The target is a PadR family transcriptional regulator from Amygdalobacter.

Target sequence: MGGDKTGMYYSVSAQLIECMILAIVAKADSYGYEISRSIKQVADIKESTLYPILKRLVNSSFLTTYEEEIQGRRRKYYHLTEEGQGQLAMLRSEWKTYRSVLDAIIVEGKTYDE

Starting minibinder sequence: MTLYERLKKIVREVVAEYFPHFSKEKVDKIEKAIEEVAKEKGMDGPPRKDAKTYEIVADAAEEIAKRAGLNAMDAIKFIRQVMYAYMRAPQ

Here is the predicted structure of the unmutated complex.
Amino acid sequence: MGGDKTGMYYSVSAQLIECMILAIVAKADSYGYEISRSIKQVADIKESTLYPILKRLVNSSFLTTYEEEIQGRRRKYYHLTEEGQGQLAMLRSEWKTYRSVLDAIIVEGKTYDE
Amino acid sequence: MTLYERLKKIVREVVAEYFPHFSKEKVDKIEKAIEEVAKEKGMDGPPRKDAKTYEIVADAAEEIAKRAGLNAMDAIKFIRQVMYAYMRAPQ
Repeated sequence: MGGDKTGMYYSVSAQLIECMILAIVAKADSYGYEISRSIKQVADIKESTLYPILKRLVNSSFLTTYEEEIQGRRRKYYHLTEEGQGQLAMLRSEWKTYRSVLDAIIVEGKTYDE
Repeated sequence: MTLYERLKKIVREVVAEYFPHFSKEKVDKIEKAIEEVAKEKGMDGPPRKDAKTYEIVADAAEEIAKRAGLNAMDAIKFIRQVMYAYMRAPQ
């Protein structure tokens, strides 16, 4: 039984999408369409949701932007700032703990006594 | 000030502000873990604000939380507050 999205049972929170954006841009500067394609592999995200998140990351100083002309078109690129590097390091560390707890419950069936 | 000295100060502030309910035993474990982890990771350099140093601080906070026996929720909160404090500290 799927969740609230076609083909995907689990939904992906805005916070996790922020983390994915930072990780994508950390590997190489990227632009909105390219970022969107990467995220759409695991989440049915619309541009109306993605671009406000990108704007928030810029406003928070985790990303900066610049424009570059490629094939006659101007594209807005995103670059991970020093502040963004710190945020990503924190989020990666939290993700390791979070996924371990999820695995313990979902895969191994571990629970705490009530 | 060294990265170690910066981390030690931050951890103490985080514990005092966000975990005032921790027992003396747990605080002592955190104190011991700070020294052990800093020695193992070689935190004698300056507290730089770059990707590599952020990773070192995050990894140190994670290991401190583990050795002190913090549960998952406390560990997440601890690491987050240490990282935010480190990112806000002056260069």

All structures and binding outcomes here are predictions, drawn from modelling and scoring the interface rather than from measurement.

## Candidate 1: I76→T

The mutation I76→T, in binder helix 4, is predicted to be neutral. Isoleucine rests against target E94 and T97, whereas the smaller threonine makes a hydrogen bond to E94. Elsewhere, binder A58 loses its contact with target A89. The new polar interaction may roughly offset the lost packing. The starting design remains the running best.

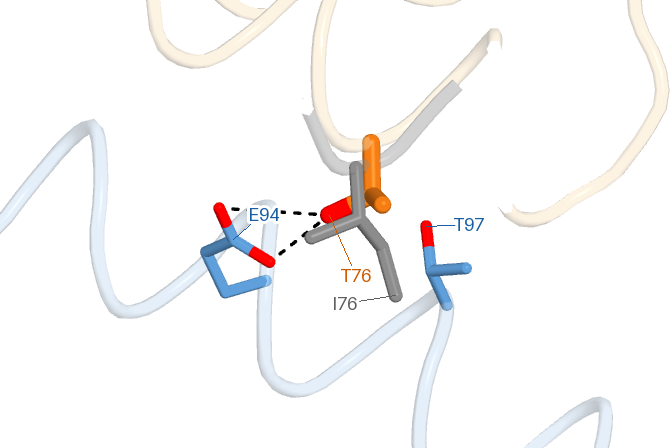
Binder mutation I76→T beside target E94 and T97, with the old side chain in gray, the new one in orange and target residues in blue. The close-ups each come from a single predicted structure, whose polar contacts are dashed; a bond that most other predictions lack is treated as absent in the text.

## Candidate 2: A58→K

With A58→K in binder helix 3, predicted binding is much weaker. The alanine's methyl group sits against target A89, and once lysine replaces it, the binder can no longer be placed reliably on the target. A contact between two alanines implies closely spaced helices, which probably leave no room for a long, charged side chain. A58 stays.

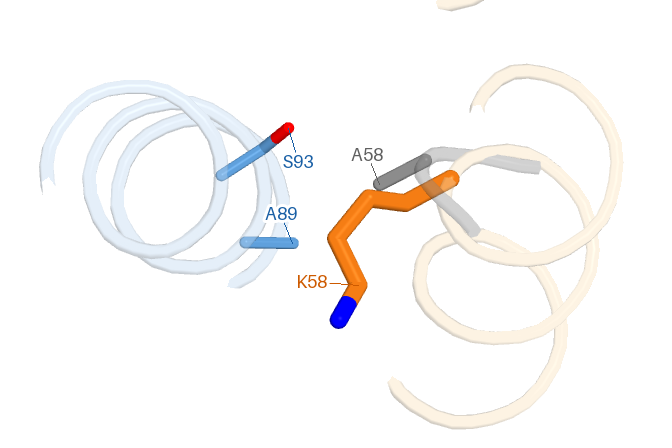
Binder mutation A58→K, with target A89 and S93.

## Candidate 3: V27→I

V27→I, in binder helix 2, leaves predicted affinity essentially unchanged. Neither valine nor isoleucine makes a lasting contact with the target, so the extra carbon has no evident partner across the interface. The mutation is not carried forward.

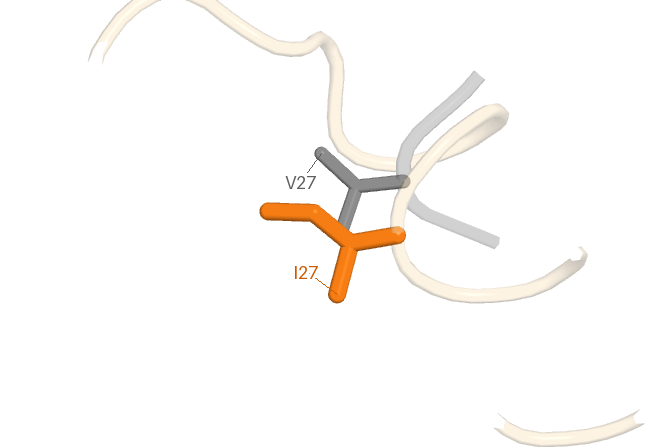
Binder mutation V27→I, with no target residue near enough to be drawn.

## Candidate 4: A58→E and E62→D

Together, A58→E and E62→D in binder helix 3 are predicted to impair binding severely. In the running best, A58 touches target A89 and binder E62 forms a salt bridge with target K96. The candidate has no dependable pose to compare with this. Glutamate may crowd position 58, and the shorter aspartate may struggle to reach the lysine, but their effects cannot be separated. Both are dropped.

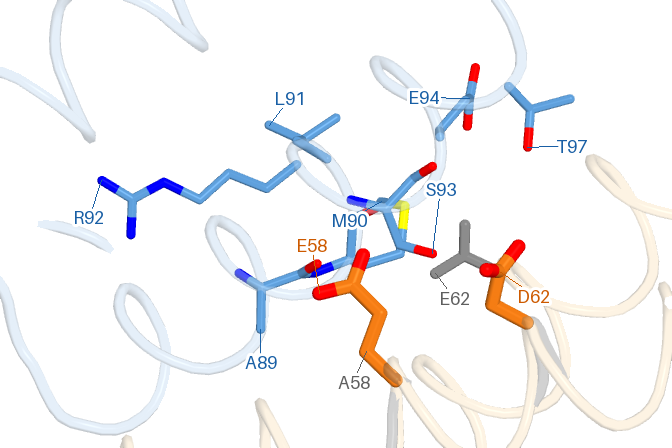
Binder mutations A58→E and E62→D laid onto the earlier design's pose, with target residues including A89, S93 and T97.

## Candidate 5: I76→Q

Predicted affinity decreases with I76→Q in binder helix 4. The isoleucine lies against target E94 and T97, while the glutamine variant's placement is too uncertain for its contacts to be read. Polarity alone is an unlikely cause, since threonine is tolerated here. Isoleucine and threonine are both compact and branch next to the backbone, a shape that may fit better than a longer, flexible amide. I76 is retained.

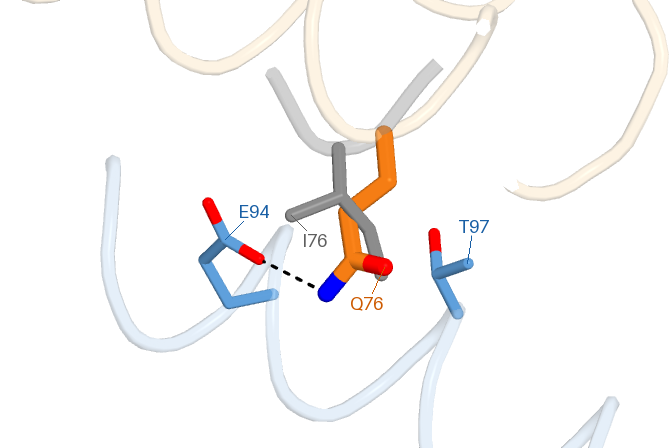
Binder mutation I76→Q, with target E94 and T97.

## Candidate 6: Y84→L

The candidate carrying Y84→L, in binder helix 4, is level with the running best by the score. Tyrosine and leucine both lean on target M90. This suggests that the methionine needs a hydrophobic neighbour here, with little preference for an aromatic ring or a hydroxyl. The running best keeps its tyrosine.

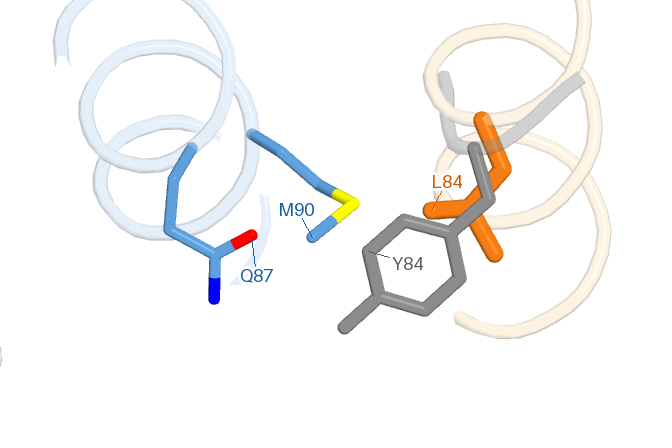
Binder mutation Y84→L, with target Q87 and M90.

## Candidate 7: Y54→K

Y54→K, in binder helix 3, is predicted to be strongly deleterious. The tyrosine covers target Q85 and G86, and with lysine the model finds no convincing arrangement of the complex. Glycine has no side chain, so it leaves a flat patch on a helix that a broad ring can lie across. A thin, charged lysine is probably a poor substitute for that surface. Y54 stays.

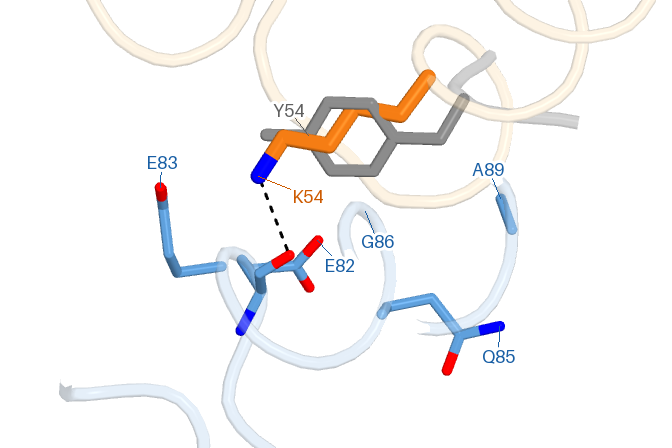
Binder mutation Y54→K, with target E82, E83, Q85, G86 and A89.

## Candidate 8: D59→E and A65→G

Combining D59→E and A65→G, both in binder helix 3, is predicted to improve binding. D59 forms a salt bridge with target K96, whereas E59 only grazes target S93 and K96. Position 65 has no persistent target contact before or after.

The gains appear elsewhere: binder E62 now meets target S93, and binder I79 settles against target S93 and E94. The pair may let the helices seat a little differently, though neither mutation can be credited alone. This candidate becomes the running best.

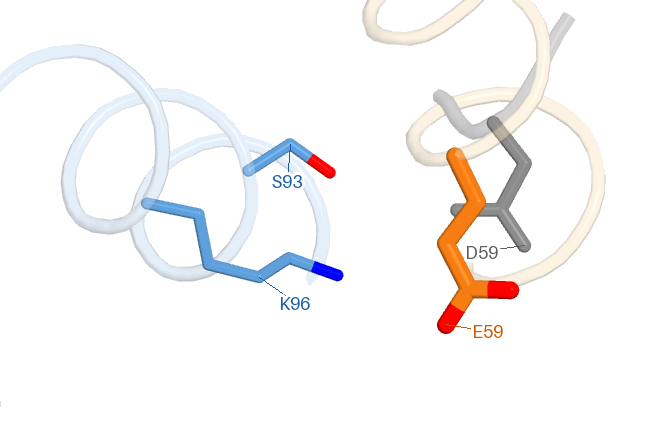
Binder mutation D59→E, with target S93 and K96.

## Candidate 9: E59→W and E62→D

With E59→W and E62→D in binder helix 3, the candidate is inferior by the score. Tryptophan gives up E59's light touch on target S93 and K96 and finds no stable partner. Binder E62 lies against both of those residues, with a hydrogen bond to S93 and a salt bridge to K96, but D62 merely brushes target T97. Binder I79 also loses target E94.

Aspartate keeps the charge but is one carbon shorter, so lost reach is a plausible cause, although the bulky tryptophan may contribute. Neither mutation is kept.

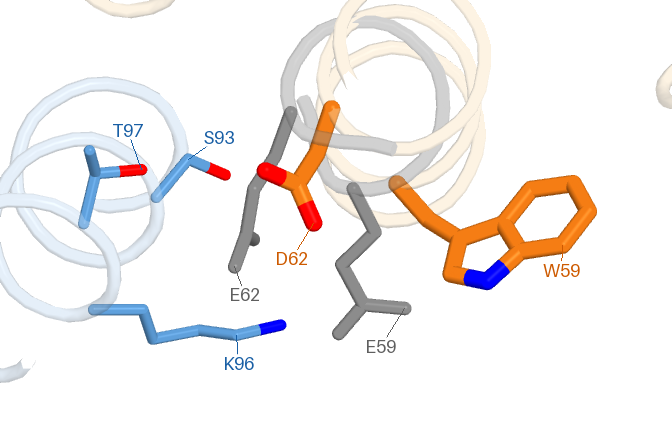
Binder mutations E59→W and E62→D, with target S93, K96 and T97.

## Candidate 10: D50→L and A58→L

Predicted affinity decreases sharply when D50→L, in a binder loop, is paired with A58→L in helix 3. D50 only skims target Q85, while A58 sits against target A89 and makes a backbone hydrogen bond to target S93. No reliable complex emerges for the candidate. Leucine is uncharged, so the result fits the idea that bulk itself is a problem at position 58, though the loop mutation could share the blame. Both are discarded.

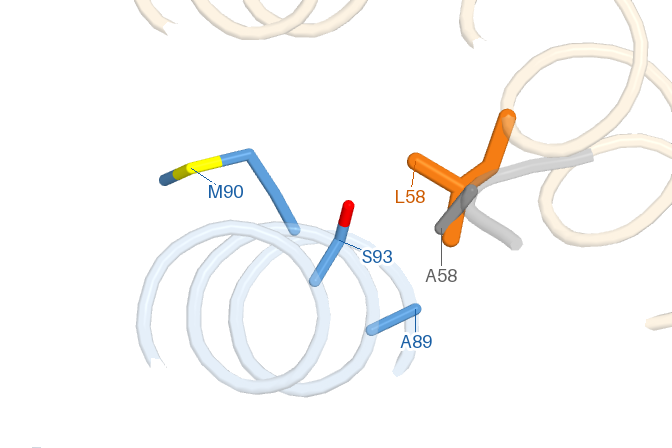
Binder mutation A58→L, with target A89, M90 and S93.

## Candidate 11: E62→R

The charge reversal E62→R, in binder helix 3, is predicted to be beneficial. Arginine gives up glutamate's hydrogen bond to target S93 and its salt bridge with target K96, yet still lies along both residues. Meanwhile, binder E59 gains packing against K96, and binder N71 reaches target E114.

Placing a positive residue near a lysine looks unfavourable on charge alone. The inference is that a long side chain covering this surface matters more than the sign of its charge. E62→R joins the running best.

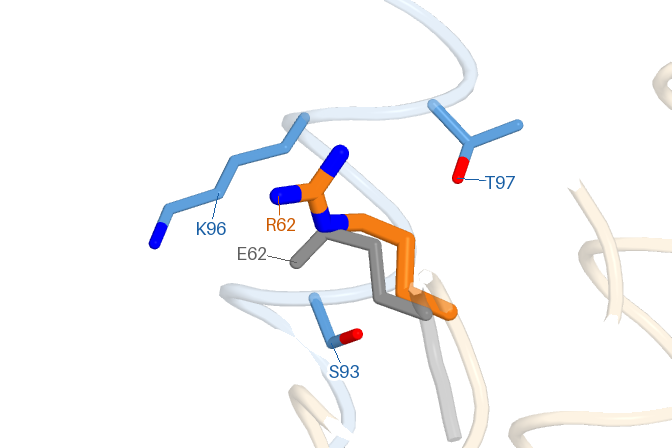
Binder mutation E62→R, with target S93, K96 and T97.

## Candidate 12: N71→R

Predicted binding is about as strong after N71→R, a mutation in a binder loop. Asparagine touches target E114, and arginine holds no consistent contact with the target. Since E114 is the last residue of the target chain shown and may well be mobile, that contact probably contributes little. The running best is unchanged.

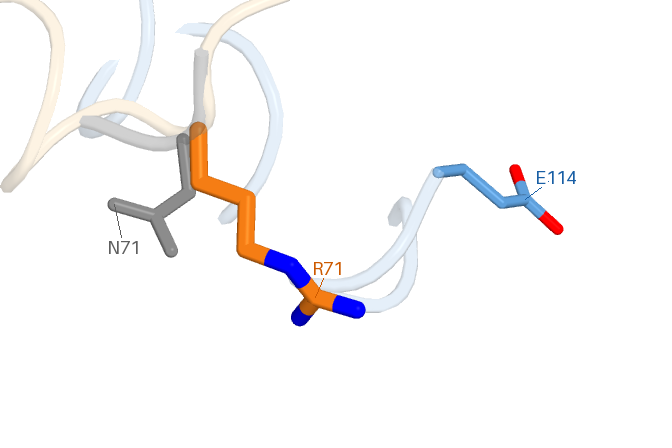
Binder mutation N71→R, with target E114.

## Candidate 13: A58→T

A58→T, in binder helix 3, makes the design far inferior by the score. Threonine still meets target A89, but the backbone hydrogen bond to target S93 disappears. Its binder neighbours suffer too: E55 loses a salt bridge with target R92, E59 loses its packing against target K96, and R62 comes away from S93. A new contact between binder M83 and target G86 does not compensate.

Even this modest, branched addition seems enough to unseat helix 3, in keeping with every larger residue tried here. Alanine stays.

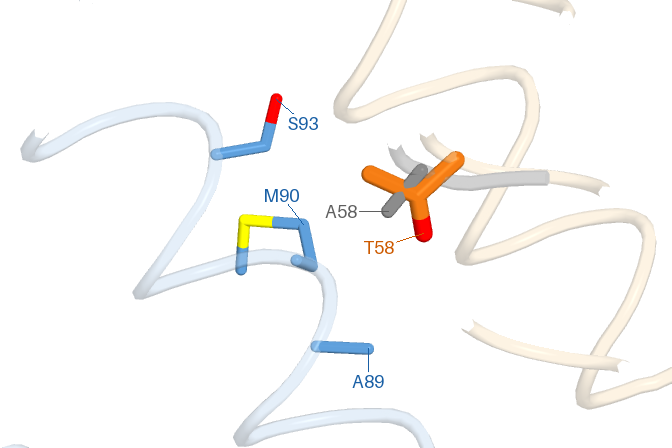
Binder mutation A58→T, with target A89, M90 and S93.

## Candidate 14: K49→H

The binder loop mutation K49→H is predicted to be neutral. Lysine and histidine each make only glancing contact with target E82, so there is no established salt bridge to lose. Binder N71 parts from target E114, again without an apparent cost. The running best keeps K49.

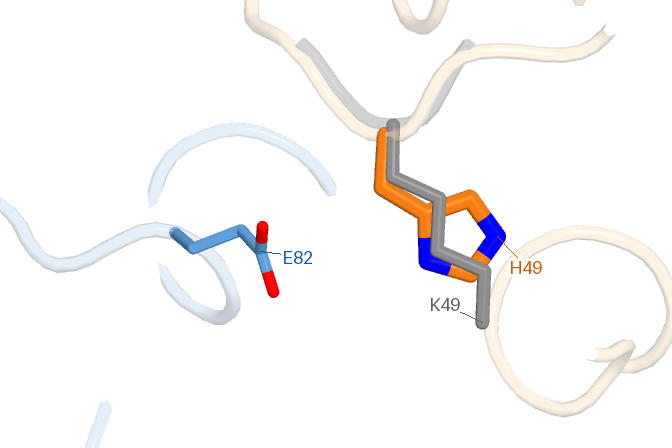
Binder mutation K49→H, with target E82.

## Candidate 15: Y54→S and A72→D

Y54→S in binder helix 3 and A72→D in helix 4 are jointly predicted to impair binding greatly. Beforehand, Y54 lies over target Q85 and G86, and A72 sits at the fringe of target T97 and V101. Afterwards, the binder's position is uncertain. Losing the ring is a likely cause, given the result of Y54→K, but an acid near the hydrophobic V101 could also be costly. Neither mutation is carried forward.

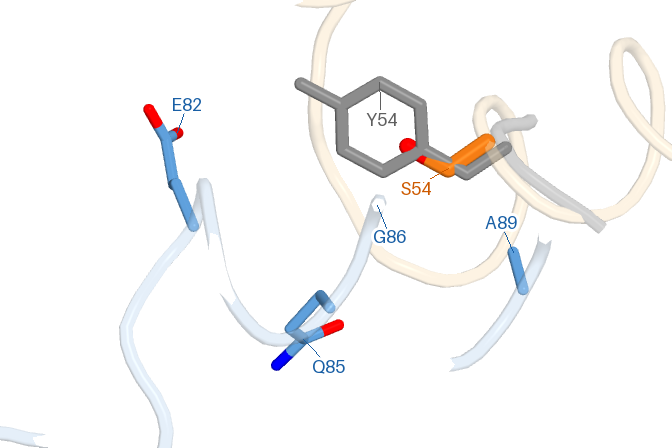
Binder mutation Y54→S, with target E82, Q85, G86 and A89.

## Candidate 16: A75→E

With A75→E in binder helix 4, predicted affinity increases. Alanine hardly reaches target T97, whereas glutamate both rests against it and forms a hydrogen bond with it. Binder E59 also gains a hydrogen bond to target S93, while the contact between binder N71 and target E114 is lost. Position 75 appears to have spare room, which glutamate can span while offering an acceptor to the threonine's hydroxyl. This candidate becomes the running best.

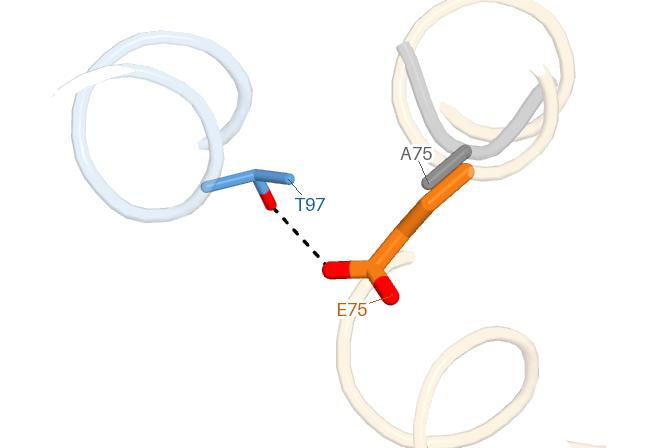
Binder mutation A75→E, with target T97.

## The final design

Candidate 16 is the best design overall. It carries D59→E, E62→R, A65→G and A75→E, its predicted binding is much stronger than that of the starting design, and its interface is modelled with confidence.

Final sequence: MTLYERLKKIVREVVAEYFPHFSKEKVDKIEKAIEEVAKEKGMDGPPRKDAKTYEIVAEAAREIGKRAGLNAMDEIKFIRQVMYAYMRAPQ

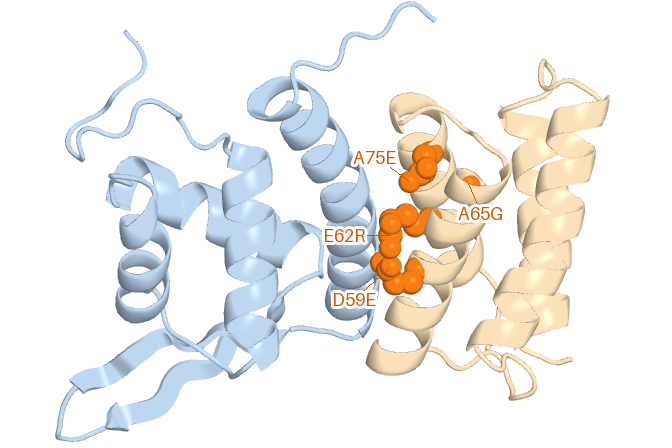
The whole final complex, with the target in pale blue, the binder in pale orange and the side chains that differ from the start as orange spheres.

## What this target wants from a binder

The predictions favor binder helices 3 and 4 lying closely along the target's helical surface from E82 to V101. On helix 3, they favor alanine at position 58, opposite target A89, and a broad ring at 54, where tyrosine covers target Q85 and G86 and hydrogen bonds to E82. Long polar side chains suit positions 59 and 62, beside target S93 and K96, although E59 arrives only in combination with G65. In the final model, binder E55 and E59 form salt bridges with target R92 and K96, respectively.

On helix 4, the predictions favor glutamate at 75 to reach target T97, and a compact, branched residue at 76. Binder M83 and Y84 give target M90 a hydrophobic surround, with leucine serving about as well at 84. Other modelled contacts are untested by mutation: binder A51 meets target Q85, binder I79 lies against target S93 and E94, binder R80 pairs with target E94, and binder M87 touches target G86.

The predictions argue most strongly against enlarging position 58 or removing the ring at 54. Glutamine at 76 is also disfavored, as are both combinations containing aspartate at 62. The substitutions tried at 27, 49 and 71, away from the centre of the interface, make little predicted difference.